Side-chain requirements of a minibinder against a Chlorobiales protein

The target was a putative restriction endonuclease domain-containing protein from Chlorobiales.

Target sequence: MPLSDFREWTPEDGFKYEWDNGILKTTSGMKNKERLIVSRLSRQFARTKAYQAGGELLPETDTLFAPVNKVRIPDLAFFTYEQLLQSEKGDEPIPAFVIEIISPTNTADESQTKLADYFSSDVQVVWEIFPKNKLVRVYTSLKAVTICTGDDVCSAAPAIADFTITPNQLFS

Starting minibinder sequence: RDFRPLRAFLILQFARYRRYLSPVDALLAFRDVARGRDPRPPDRSAAQRRALRRLIRRLKRFLARRYGARDDEEALAIFADFMR

All structures and binding effects described here were predicted computationally, and none was measured experimentally.

The first variant carried A15P, in helix 1 of the binder, where alanine had rested against target S87 and G90. Following this mutation, the complex showed improved predicted binding, and the variant became the working design. Proline only grazed target S87, but binder Q13 gained contacts with target T61 and D62. Because proline restricts the backbone, the benefit may have come from repositioning its neighbours.

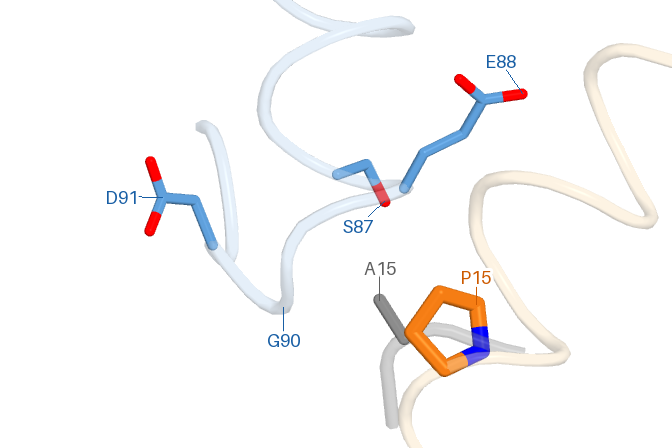
A15P near target S87 and G90, with the old side chain in gray, the new one in orange and target residues in blue. Here and below, any dashes link polar atoms that lie close in one sampled model; the text follows the consensus of the predictions, so the two can differ.

F62K/R65Q altered helix 3, where F62 had packed against target L58 and P59, and R65 had formed salt bridges with target E60 and D75. Under these mutations, the interface was predicted to become far weaker, and both were discarded. No reliable binding arrangement emerged, possibly because a hydrophobic contact and charge pairing were removed together.

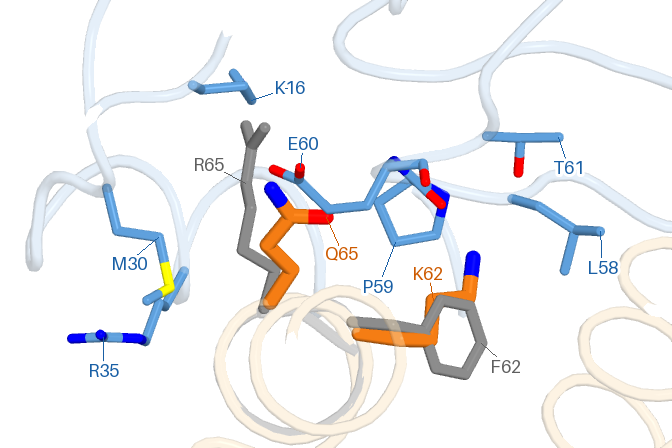
F62K/R65Q superimposed on the earlier design's pose, near target M30, L58, P59 and E60.

F62Q changed only the phenylalanine lying against target L58 and P59. This variant's predicted affinity decreased sharply, so F62 was retained. Glutamine hydrogen-bonded to the backbone of target P59 but lost L58, while binder R66 lost its contact with that proline. A polar bond was apparently a poor substitute for an aromatic ring covering this nonpolar patch.

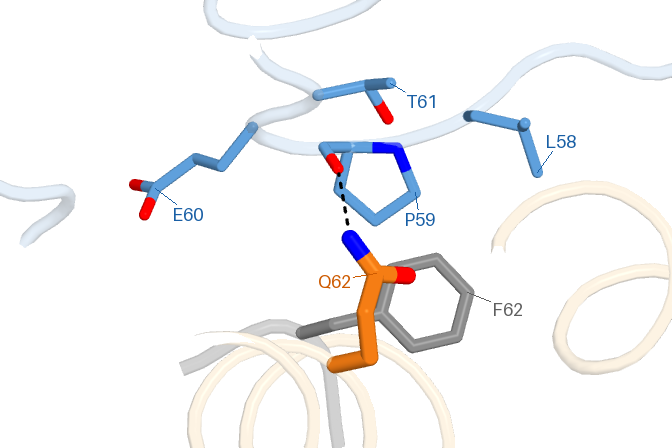
F62Q beside target L58 and P59.

R4G/I11H altered helix 1. R4 had formed a salt bridge with target E56 and hydrogen bonds to the backbone of Y51 and G55, while I11 had contacted target S87 and E88. Following these mutations, modelled binding was severely impaired, and neither was kept. Histidine still reached target E88, whereas glycine scarcely met E56. Loss of the arginine's network was the likelier cause, although the mutations were not tested separately.

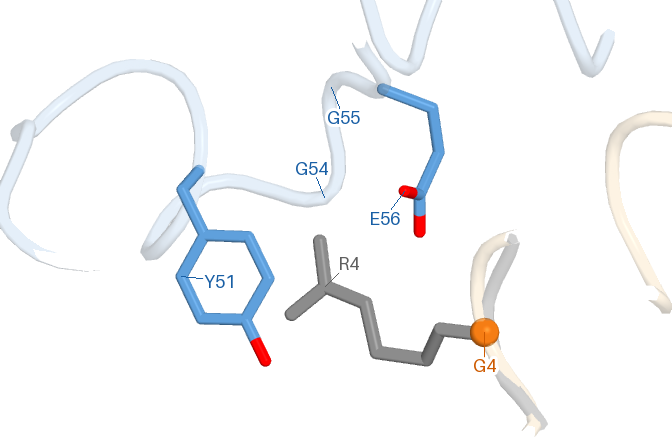
R4G beside target Y51, G55 and E56.

R53Q/R54W replaced two helix 3 arginines, both contacting target T10, with R54 also touching target F6 and pairing with D62. The modelled interface became neither stronger nor weaker, and the working design stood. Both new residues made only marginal contact, but binder R16 gained a salt bridge to target D62, which may have offset the one lost.

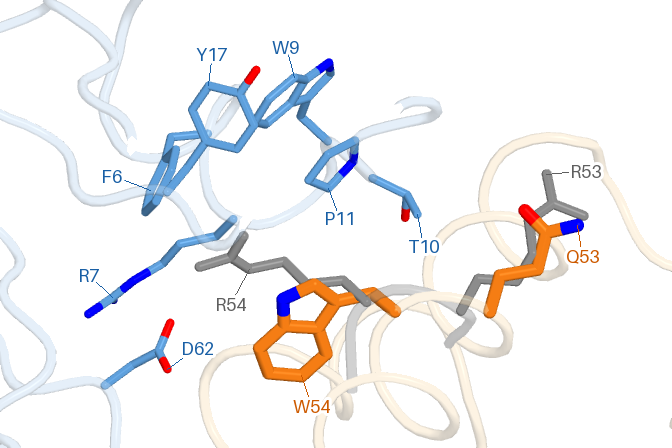
R53Q/R54W near target F6, W9, T10 and D62.

R54I/F62N removed the same arginine from target F6 and D62, together with the ring covering target L58 and P59. Predicted affinity fell steeply, and the variant was rejected. The binder could not be placed with confidence. Given the F62Q result, a polar residue at position 62 plausibly accounted for much of the loss.

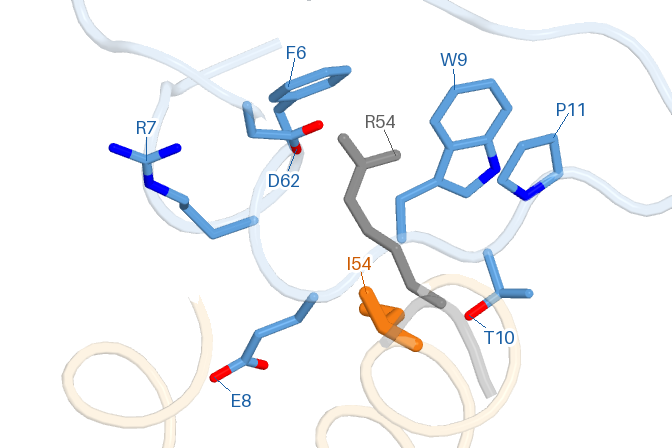
R54I near target F6, T10 and D62.

L12Y/R16E changed a helix 1 leucine enclosed by target T61, F79, L84 and P93, and an arginine close to the like-charged target R7. The complex showed greatly impaired binding in the prediction, and the pair was dropped. No dependable pose was obtained. Tyrosine may have been too bulky for the pocket, and glutamate, although complementary to target R7, may have been repelled by target D62.

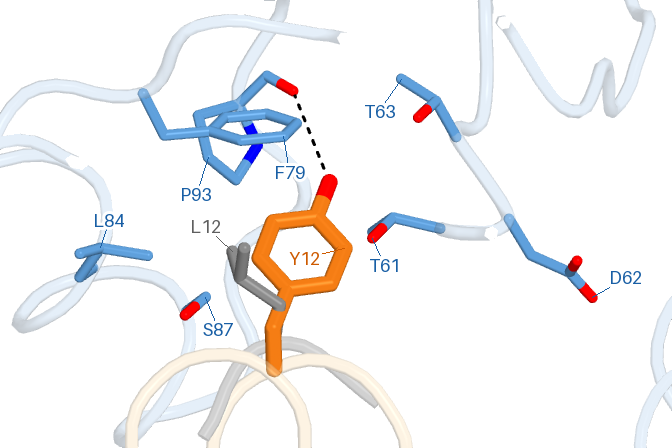
L12Y among target T61, F79, L84 and P93.

A47S/R57Y lay in helix 3, where A47 had brushed target E8 and R57 had hydrogen-bonded to the backbone of target P11. Under these mutations, the interface was expected to become stronger, and both entered the working design. Serine hydrogen-bonded to target E8, tyrosine lay against target T10 and P11, and binder R50 gained a salt bridge to target E8. A small hydroxyl suits a carboxylate and aromatic rings stack well on proline, so either mutation could have contributed.

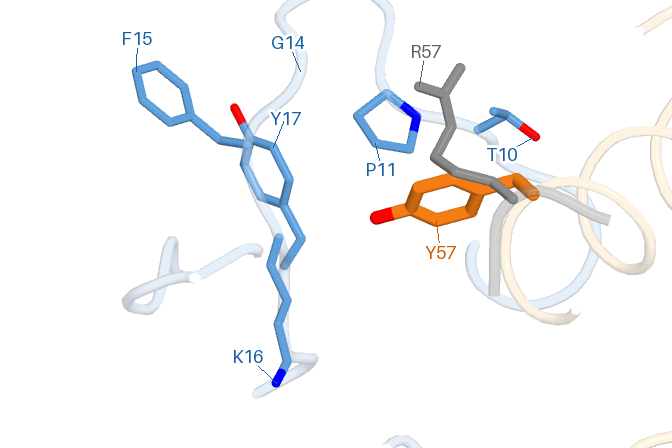
R57Y beside target T10 and P11.

A51Y/R54W replaced a helix 3 alanine skirting target R7 and E8, and the arginine that now hydrogen-bonded to the backbone of target F6 and W9 and paired with D62. The variant's computed affinity decreased, and it was set aside. Tryptophan settled against target T10 and P11, tyrosine made little contact, and binder S47 lost its bond to target E8. Since R54W had been tolerated alongside R53Q, the cost may have reflected either the tyrosine or the richer network R54 had since acquired.

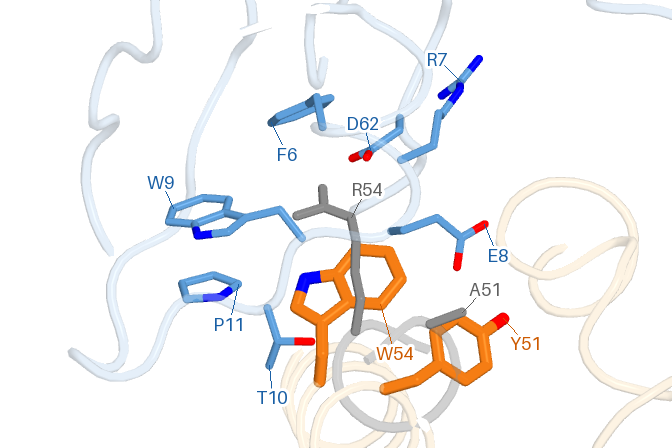
A51Y/R54W near target E8, W9, T10 and P11.

D81E lengthened an acidic residue in helix 4 that had no persistent target contact. Following this mutation, predicted binding was essentially unchanged, and D81 stayed. Glutamate likewise remained off the interface, as seemed reasonable for a conservative change there.

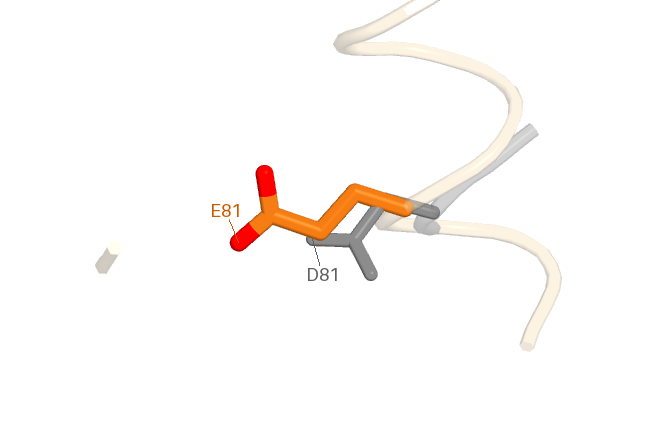
D81E, with no target residue near enough to be drawn.

R16K/R58N replaced the helix 1 arginine near target R7 and a helix 3 arginine that formed salt bridges with target E60 and D62. The predicted interface became stronger, and both mutations were carried forward. Lysine packed against target R7 and D62 and hydrogen-bonded to the latter's backbone, while asparagine hardly reached the target. Binder P15 and Y17 gained contacts and Q13 lost some. A better seating of helix 1 may have outweighed the lost salt bridges, but neither mutation could be credited alone.

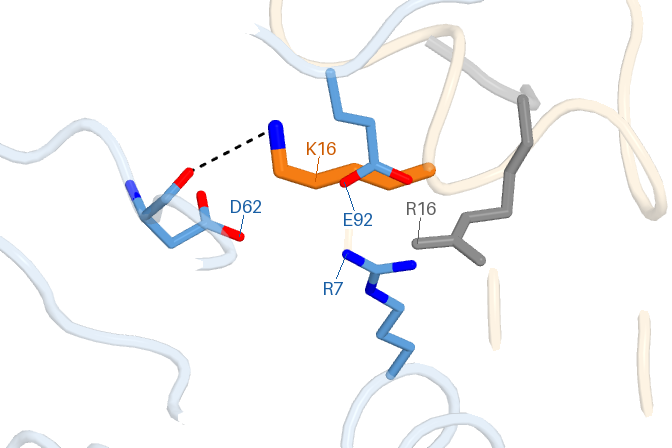
R16K near target R7, D62 and E92, with the old binder superimposed on the new pose.

A46E/A51R changed two helix 3 alanines, the first without stable target contact and the second at the edge of target R7 and E8. Modelled affinity decreased, and the variant was not adopted. Arginine reached target E8 and glutamate stayed unengaged, while binder P15 and K16 lost packing contacts. The added bulk may have unsettled helix 1.

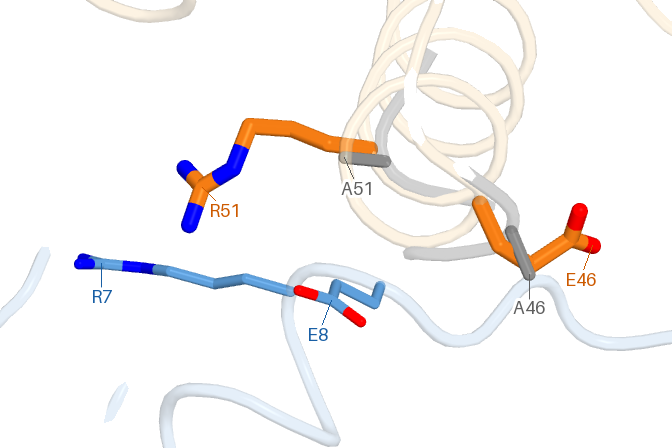
A46E/A51R with target R7 and E8.

A8G/R61L altered a helix 1 alanine nestled among target E56, L58 and L84, and a helix 3 arginine lying against target K16. Following these mutations, computed binding was heavily impaired, and both were discarded. No trustworthy pose remained to interpret. Glycine would remove a packed methyl group and could destabilise the helix, although R61L may also have contributed.

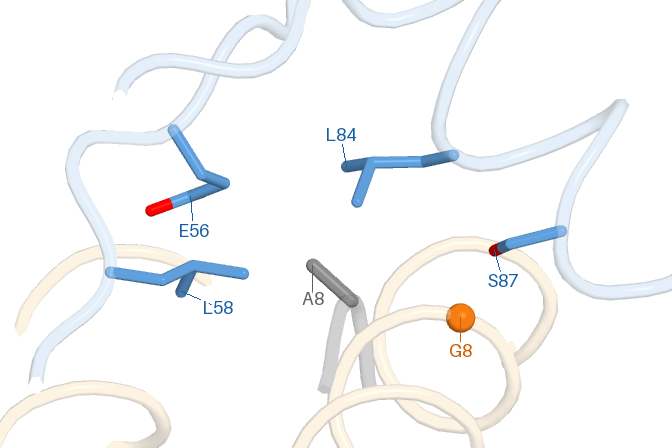
A8G among target E56, L58 and L84.

D38R/D43G removed two acidic loop residues, neither in regular contact with the target. The interface was predicted to weaken, so the aspartates remained. The new residues were equally detached, and binder K16 even gained a salt bridge to target D62. The contacts did not explain this result.

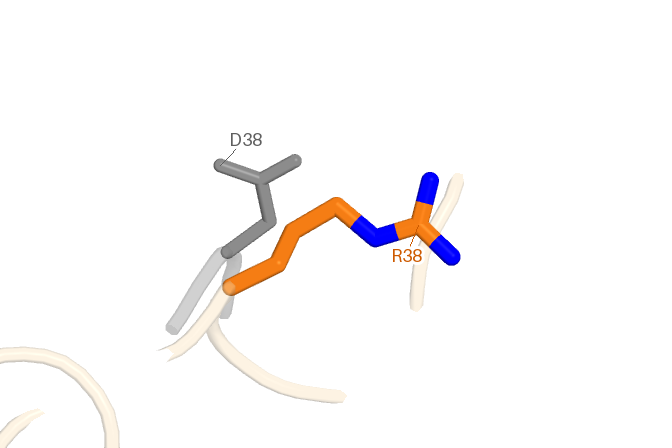
D38R, with no target residue close enough to appear.

L12M/F62W exchanged the leucine in the target's F79 and L84 pocket and the phenylalanine on target L58 and P59. The variant's predicted affinity decreased, and it was rejected. Methionine kept the pocket contacts and added target S87, but binder I11 and P15 lost interactions with that serine. Tryptophan hydrogen-bonded to the backbone of target P59 and, like glutamine earlier, lost L58. Shape therefore seemed to matter as well as hydrophobicity.

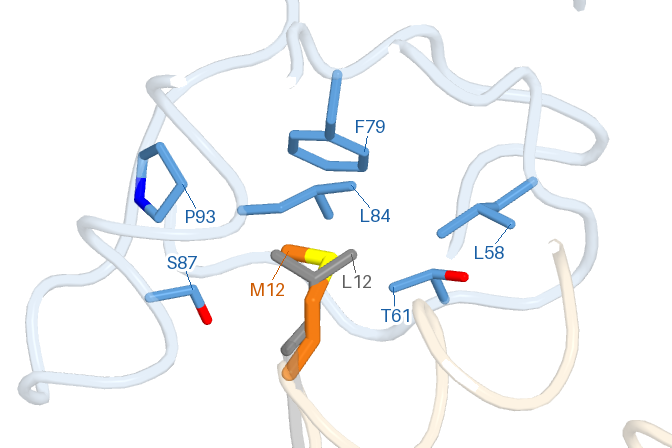
L12M among target T61, F79, L84, S87 and P93.

R19P/A51R changed a helix 1 arginine that grazed target S4 and the alanine bordering target R7 and E8. The complex showed impaired predicted binding, and neither mutation was kept. R51 formed a salt bridge with target E8, but binder Y20 lost its hydrogen bond and packing there. Proline may have distorted the helix beside Y20, or the new arginine may have competed for the same glutamate.

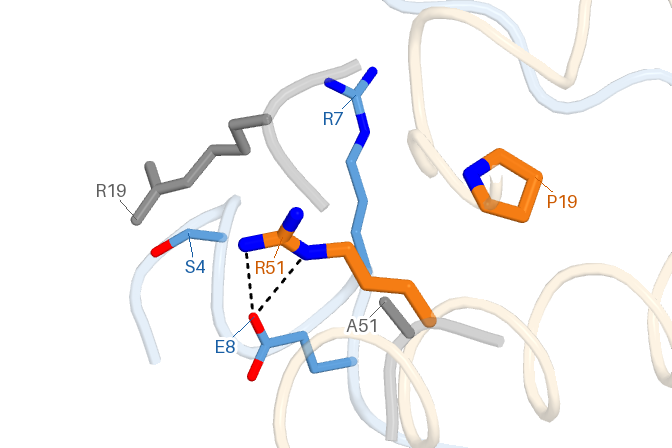
R19P/A51R near target S4, R7 and E8.

The best design overall combined A15P/R16K/A47S/R57Y/R58N and was predicted to bind far better than the starting minibinder, with a confidently modelled interface.

Final sequence: RDFRPLRAFLILQFPKYRRYLSPVDALLAFRDVARGRDPRPPDRSASQRRALRRLIYNLKRFLARRYGARDDEEALAIFADFMR

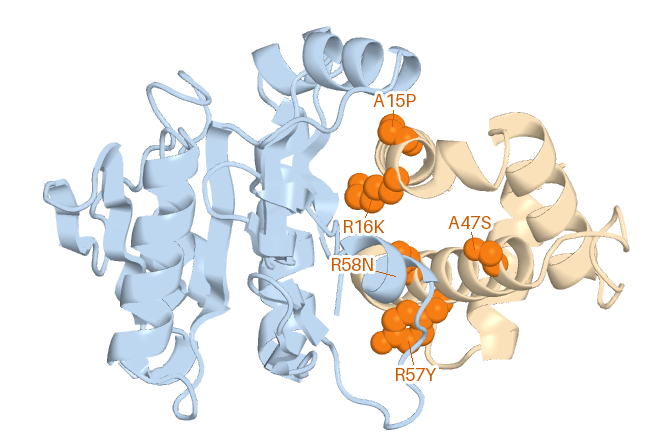
The whole final complex, with the target in pale blue, the binder in pale orange and side chains differing from the start as orange spheres.

Taken together, the predictions favoured closely fitted nonpolar side chains: binder F62 on target L58 and P59, L12 in the target's F79 and L84 pocket, and A8 alongside, although only F62 was tested alone. Around these, they favoured arginines at binder positions 4 and 65, facing target E56 and E60 respectively. Near the target's N-terminus, the preferred binder offered K16 to target R7 and D62, the hydrogen-bond donors Y20, S47 and R50 to target E8, R54 to the backbone, and aromatic Y57 to target P11. Proline was favoured at binder position 15, and the salt bridges of R58 were dispensable in combination with R16K. The predictions argued against polar residues at position 62 and, on the weaker evidence of paired mutations, against glycine at 4 or 8, bulkier rings at 12 or 62, and large side chains at 51.